# Interface mutations in a minibinder designed against RUB3

The target is the putative Nedd8-like protein RUB3.

Target sequence: MSMITVKVKTLTGKEVEVSIEATETVARIKEQVEAAEGIPPPQQTLIYGGRQLADDMTAEMCDLRHGSELHLVLALRGGLL

Starting binder sequence: SRALEIRSKRAIRRAIADHKAGLITDEEAANQYALIILDAIEAGDKKLVRELFDELEKGGVSPKIMKILRNFANSQ

Folding the sequences together gives this model.
């Protein structure tokens, strides 16, 4: 109804479930992934339908539905500078 | 595009070399390969996607990483 749950999968198969409202943004999804896995949002690339999702798109704009599977690919690892 | 092809092949060859040299871990390498391939997927350049996989195979990337990347690409 107001909340949808999506699965965020890493390349190694780890899954994180994220619940959001349709009006919430991809940036909010990344914040929930950070809370679960400790990965800073700037290092996260979320992929759905063969495209990267922009931080300012809402779940509705991305056509996310309950049970949608997003892929998480990491752009940086640990900020080694 | 031609610019994308040059950039992607340069990037993947560099990432393979870094991986072989031990400068990045298996996990870091797999993520870098996936991002490079994604650029080609987003562009709809299926020939480049195939060529990038050829680069990985020629570079000796492990069967485990190859399977991960093929599963990722096929799901897109």
């Amino acid at each position: 109804m107001s909340m949808i749950t999506v699965k965020v999968k890493t390349l190694t198969g780890k899954e994180v479930e994220v619940s959001i409202e349709a009006t919430e943004t991809v940036a909010r999804i990344k914040e929930q992934v950070e809370a679960a896995e400790g990965i800073p949002p700037p290092q996260q690339t979320l992929i759905y339908g063969g495209r990267q999702l922009a931080d300012d798109m809402t779940a509705e704009m991305c056509d996310l539905r309950h049970g949608s599977e997003l892929h998480l690919v990491l752009a940086l690892r640990g900020g080694l500078l | 595009s031609r610019a994308l092809e040059i950039r992607s092949k340069r990037a993947i060859r560099r990432a393979i070399a870094d991986h072989k040299a031990g400068l990045i871990t298996d996990e870091e390498a797999a993520n870098q390969y996936a991002l490079i391939i994604l650029d080609a997927i987003e562009a709809g350049d299926k020939k480049l996607v195939r060529e990038l996989f050829d680069e990985l195979e020629k570079g000796g990337v492990s069967p485990k990483i190859m399977k991960i990347l093929r599963n990722f690409a096929n799901s897109q």

All structures and outcomes described here are computed predictions, not measurements.

## Trial 1

Mutating the binder from E to W at position 28, L to H at position 38 and I to Y at position 41 leaves predicted affinity about level with the starting design, which remains the reference. On helix 2, W28 gains contacts with target L74, A75 and L76, while H38 keeps target I47 but trades Q52 for G50. Position 41 still only grazes target G50. Binder A34 loses target V73 and binder E42 loses its packing against target R51, so gains and losses may cancel.

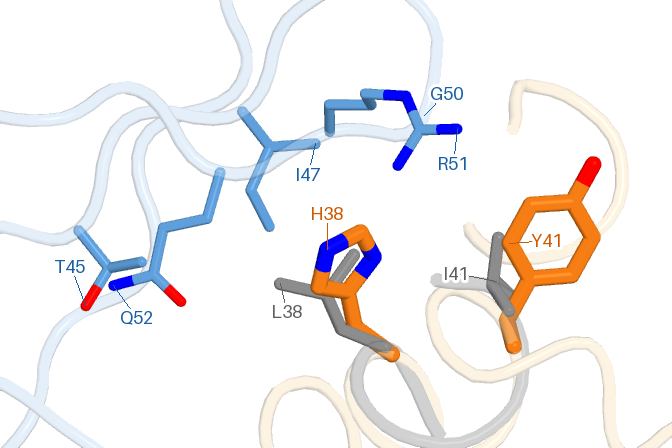
L to H at position 38 and I to Y at position 41, with old side chains gray, new ones orange and target residues, including I47, G50 and Q52, blue. These views use one predicted model apiece and draw its polar contacts as dashes; some don't hold up in repeat predictions, and the text doesn't count them.

## Trial 2

With L to D at position 38, E to Y at position 42 and Q to H at position 76, predicted recognition of the target is far poorer than in the reference. No reliable complex emerges. Placing a charge where leucine met target I47 is a plausible cost, but the three effects cannot be separated.

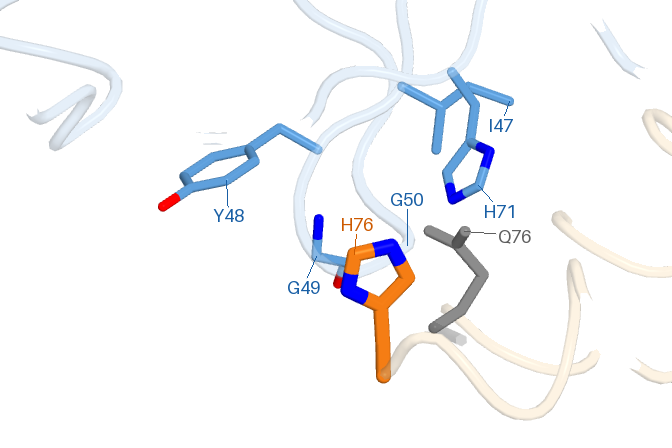
Q to H at position 76, with target I47, G50 and H71.

## Trial 3

The mutation here is Q to E at position 32, and predicted binding improves. The glutamine on helix 2 has no consistent partner, whereas the glutamate lies against target R77 and forms a salt bridge with it. Adding a complementary charge at nearly constant size probably accounts for the gain. This variant becomes the reference.

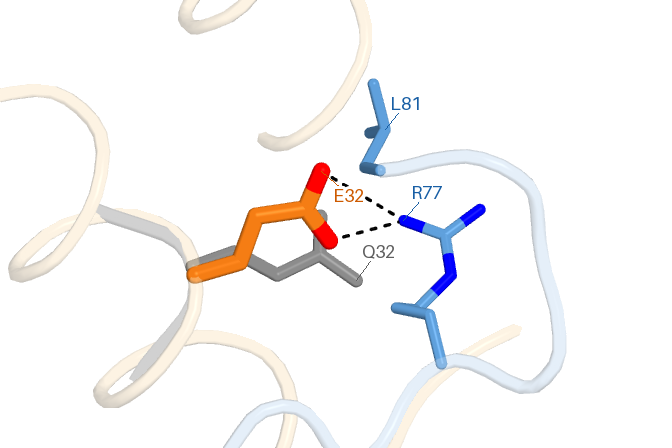
Q to E at position 32, with target R77 and L81.

## Trial 4

Changing L to I at position 38 brings a gain in predicted affinity. In the reference the leucine contacts only target I47, while the isoleucine also reaches Q52. Binder D39 and E42 gain hydrogen bonds to target Q52, although binder S75 loses one to target H71. Branching closer to the backbone may help this part of helix 2 settle against the target. I38 joins E32 in the reference.

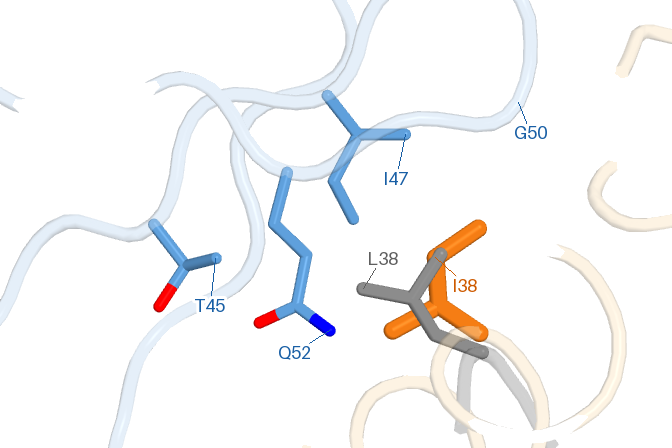
L to I at position 38, with target T45, I47, G50 and Q52.

## Trial 5

In the variant with I to L at position 38, E to Q at position 42 and Q to V at position 76, modelled recognition is poorer than in the reference. Target Q52 loses its packing with binder position 38 and its hydrogen bonds from positions 39 and 42. Binder V76 touches target I47 and H71 but cannot reproduce the glutamine's hydrogen bonds to target H71 and the G50 backbone. These polar losses probably outweigh new contacts at target R77.

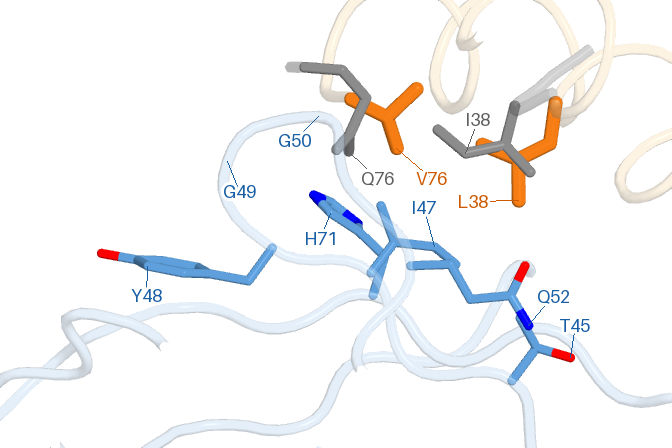
Q to V at position 76 and I to L at position 38, with target I47, G50, Q52 and H71.

## Trial 6

This trial combines E to I at position 28, I to Y at position 38 and F to I at position 72, and computed binding worsens sharply. On helix 4, F72 spans target L11, I47, H71 and V73, of which the smaller isoleucine keeps only L11 and H71. Binder Y38 shifts from target Q52 to G50, and binder E42 loses target R51 and Q52. Added contacts with target R77, including one from binder I28, apparently cannot compensate.

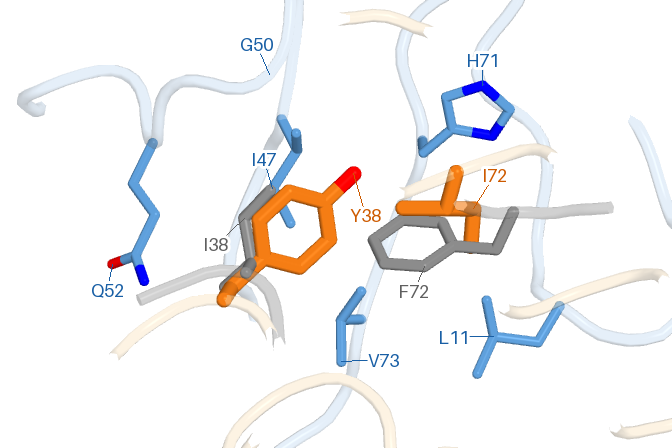
I to Y at position 38 and F to I at position 72, with target L11, I47, Q52, H71 and V73.

## Trial 7

Together, D to L at position 39, F to Y at position 72 and Q to Y at position 76 produce a large loss of predicted affinity. The binder cannot be placed with confidence, so its new contacts are unknown. A leucine side chain cannot make the hydrogen bond from binder D39 to target Q52, but either tyrosine may also contribute.

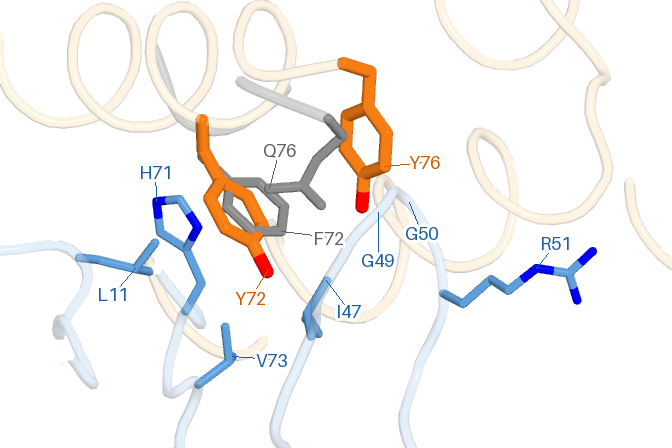
F to Y at position 72 and Q to Y at position 76, overlaid on the reference pose, with target L11, I47, G50, H71 and V73.

## Trial 8

With E to D at position 28, L to F at position 35 and I to L at position 38, recognition is predicted to fall far below that of the reference. Binder F35 keeps target T45, V73 and A75 and adds L74, and the other mutated positions keep their partners. However, binder D39 and E42 lose their hydrogen bonds to target Q52. The bulkier ring may displace helix 2, although the same bonds also disappear alongside L38 in trial 5.

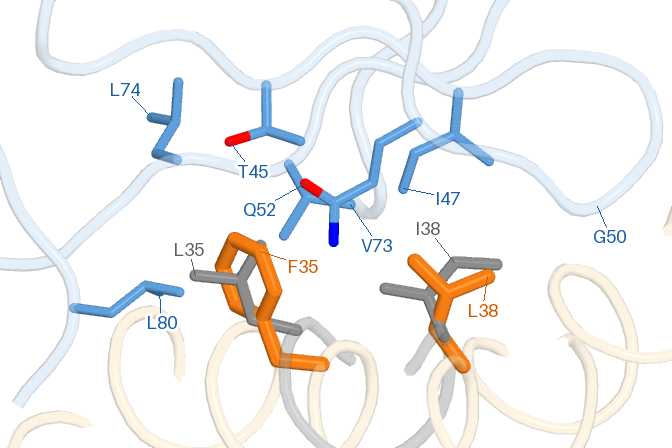
L to F at position 35 and I to L at position 38, with target T45, I47, Q52, V73 and L74.

## Trial 9

Here the mutations are E to A at position 28, A to I at position 34 and E to Y at position 42, and predicted binding is much weaker. Positions 28 and 34 keep their partners. Binder Y42 lies against target I47, G50 and R51 but lacks the glutamate's hydrogen bond to Q52. Bonds from binder D39 to target Q52 and from binder Q76 to target G50 also vanish. These losses, or crowding at position 34, could explain the result.

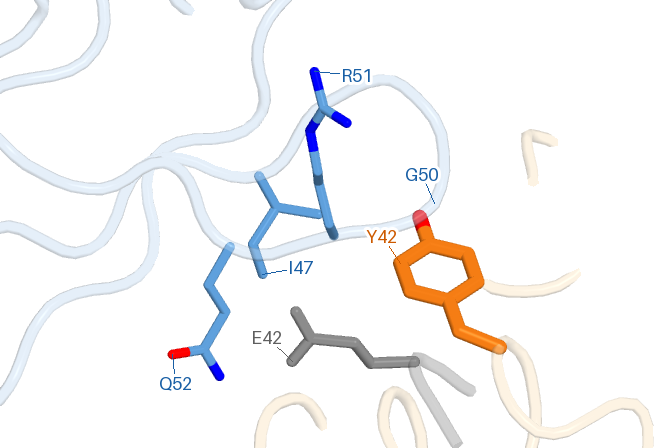
E to Y at position 42, with target I47, G50, R51 and Q52.

## Trial 10

The variant with R to K at position 7, A to G at position 21 and A to L at position 30 gains predicted affinity. Positions 7 and 21, on helix 1, make no lasting target contact before or after. On helix 2, A30 only brushes target L11, whereas the longer leucine packs against it, while binder A34 gives up that contact. The new hydrophobic pairing is the likeliest cause, although it is not tested alone. All three mutations enter the reference.

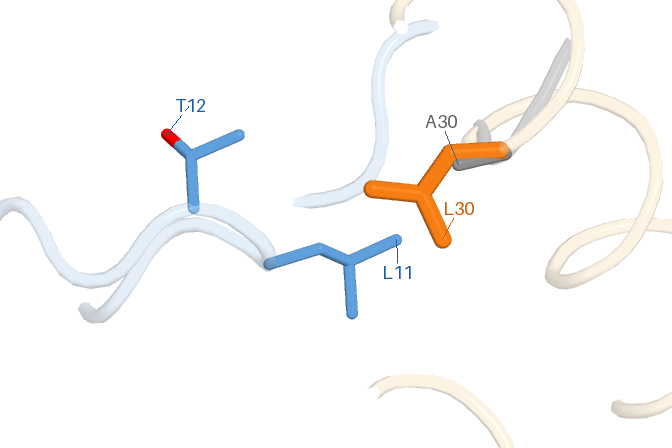
A to L at position 30, with target L11 and T12.

## Trial 11

In the variant carrying E to F at position 27, N to I at position 31 and F to L at position 72, computed recognition is far poorer than in the reference. No dependable pose results. The mutations remove both the amide of binder N31, a residue that hydrogen-bonds to the target L74 backbone, and the broadly packed ring of binder F72. Either could matter, as could position 27.

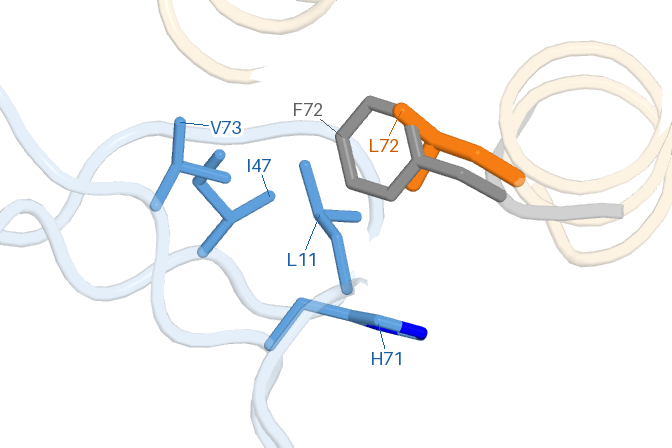
F to L at position 72, overlaid on the reference pose, with target L11, I47, H71 and V73.

## Trial 12

This trial concerns F to Y at position 72 alone, and predicted binding worsens. Both rings contact target L11, I47, H71 and V73, so the contacts do not explain the loss. The added hydroxyl may be costly to bury against this largely nonpolar patch.

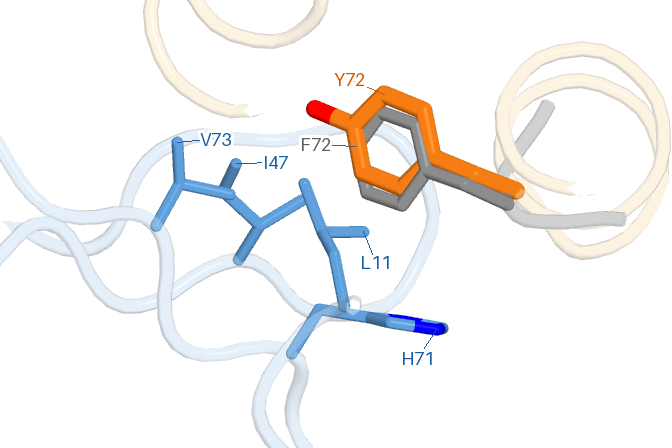
F to Y at position 72, with target L11, I47, H71 and V73.

## Trial 13

Mutating N to V at position 31 causes a large drop in predicted affinity. The asparagine rests on target V73 and L74 and hydrogen-bonds to the L74 backbone, whereas the valine variant has no well-defined binding mode. Valine has no side-chain donor or acceptor, which suggests that this bond helps to position helix 2.

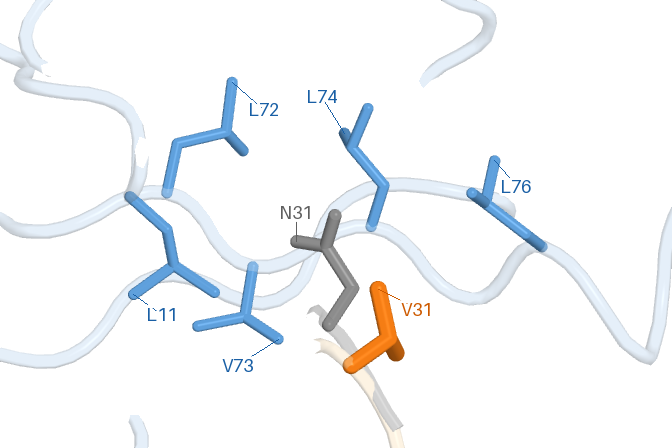
N to V at position 31, with target L11, V73 and L74.

## Trial 14

With N to R at position 31, modelled recognition is much poorer than in the reference. Arginine preserves both the packing on target V73 and L74 and the backbone hydrogen bond, yet binder A34 moves from target V73 to L11, and binder E42 loses its bond to target Q52. Hydrogen bonding alone thus seems insufficient, and the long, charged side chain may disturb the seating of the helix.

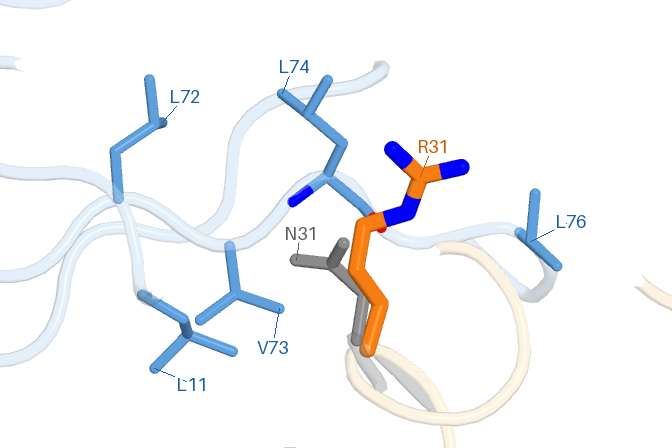
N to R at position 31, with target L11, V73 and L74.

## Trial 15

The mutation examined is A to W at position 34, and binding is predicted to worsen greatly. The alanine touches only target V73. Tryptophan adds target L11 and I47, but binder F72 loses its own contact with I47. The large indole probably competes for space that the phenylalanine already uses well.

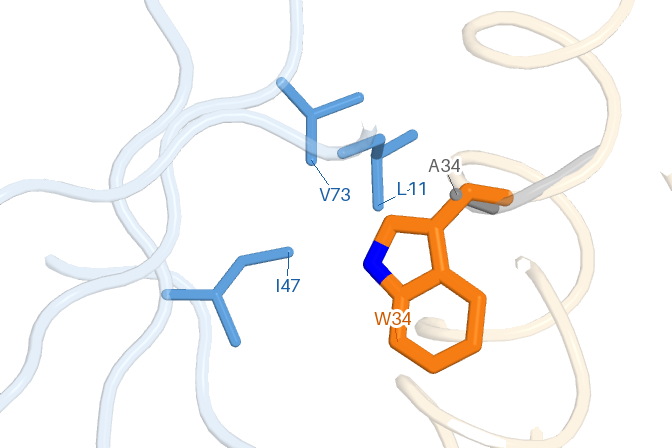
A to W at position 34, with target L11, I47 and V73.

## Trial 16

Changing E to Q at position 27 lowers predicted affinity. The glutamate on helix 2 makes only glancing contact with target T12, and the glutamine has no regular partner. So small a difference does not explain the outcome, although the negative charge could act at longer range.

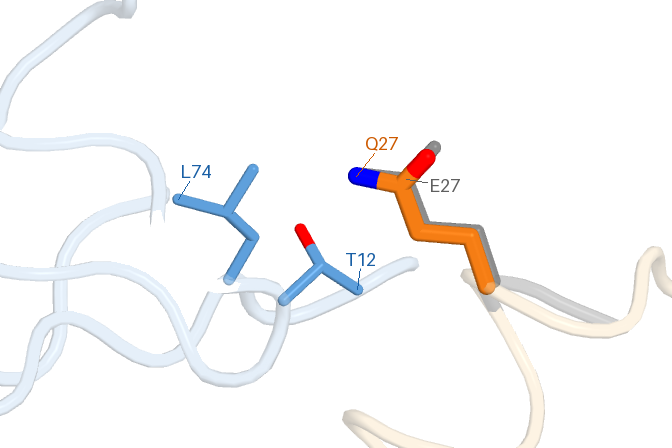
E to Q at position 27, with target T12 and L74.

## Trial 17

In the variant with N to L at position 31, predicted recognition falls far short of the reference, and the binder's placement is uncertain. Leucine is close to asparagine in shape but cannot hydrogen-bond to the target L74 backbone through its side chain. Taken with valine and arginine, this suggests that the site needs both polarity and compactness.

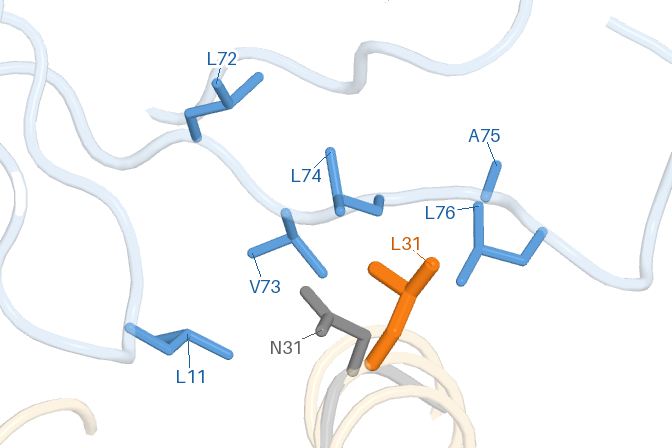
N to L at position 31, overlaid on the reference pose, with target V73, L74 and A75.

## Trial 18

This trial joins D to N at position 39, E to R at position 42 and F to Q at position 72, and computed binding worsens markedly. No trustworthy complex is available to show the new contacts. The mutations replace both acidic partners of target Q52, put a positive charge at a position that contacts target R51, and exchange a hydrophobic ring for an amide. Each is a plausible cost.

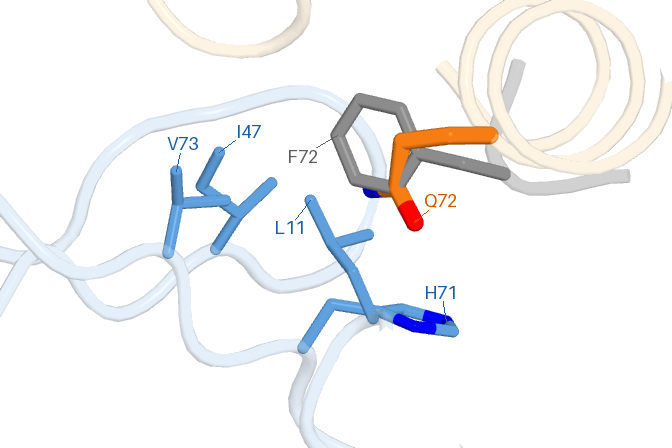
F to Q at position 72, with target L11, I47, H71 and V73.

## Final design

The best design is the reference established in trial 10, which is predicted to bind far better than the starting design. It carries R to K at position 7, A to G at position 21, A to L at position 30, Q to E at position 32 and L to I at position 38, and its interface is modelled with confidence.

Final binder sequence: SRALEIKSKRAIRRAIADHKGGLITDEEALNEYALIIIDAIEAGDKKLVRELFDELEKGGVSPKIMKILRNFANSQ

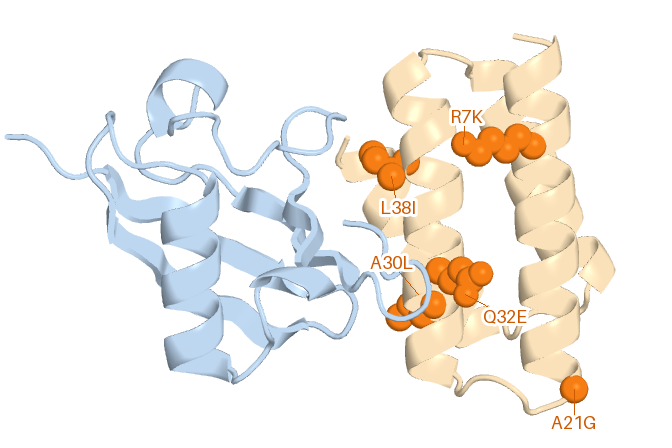
The whole final complex, with the target pale blue, the binder pale orange and side chains that differ from the start as orange spheres.

## What the target wants from a binder

The predictions favor closely fitted nonpolar side chains over the target patch formed by L11, I47 and V73. In the binder, this means phenylalanine at position 72, isoleucine in preference to leucine at 38, leucines at 30 and 35, and a small alanine at 34. Binder I68 also covers target L11 but is not varied.

Around this patch, the predictions favor specific polar partners. Binder N31 bonds to the target L74 backbone, and every replacement tried fares far worse. Binder D39 and E42 engage target Q52, and binder Q76 engages target G50 and H71, though these three are only mutated in combinations. Target R77 is best met by negative charge, which binder E32 and D18 supply in the final model. Glutamate is also preferred to glutamine at binder position 27, for unclear reasons.

The models argue against a hydrophobic or long, charged residue at binder position 31, a bulky ring at 34, and even an added hydroxyl at 72. Larger side chains that touch more of the target are best avoided when they cost neighboring residues their packing or hydrogen bonds.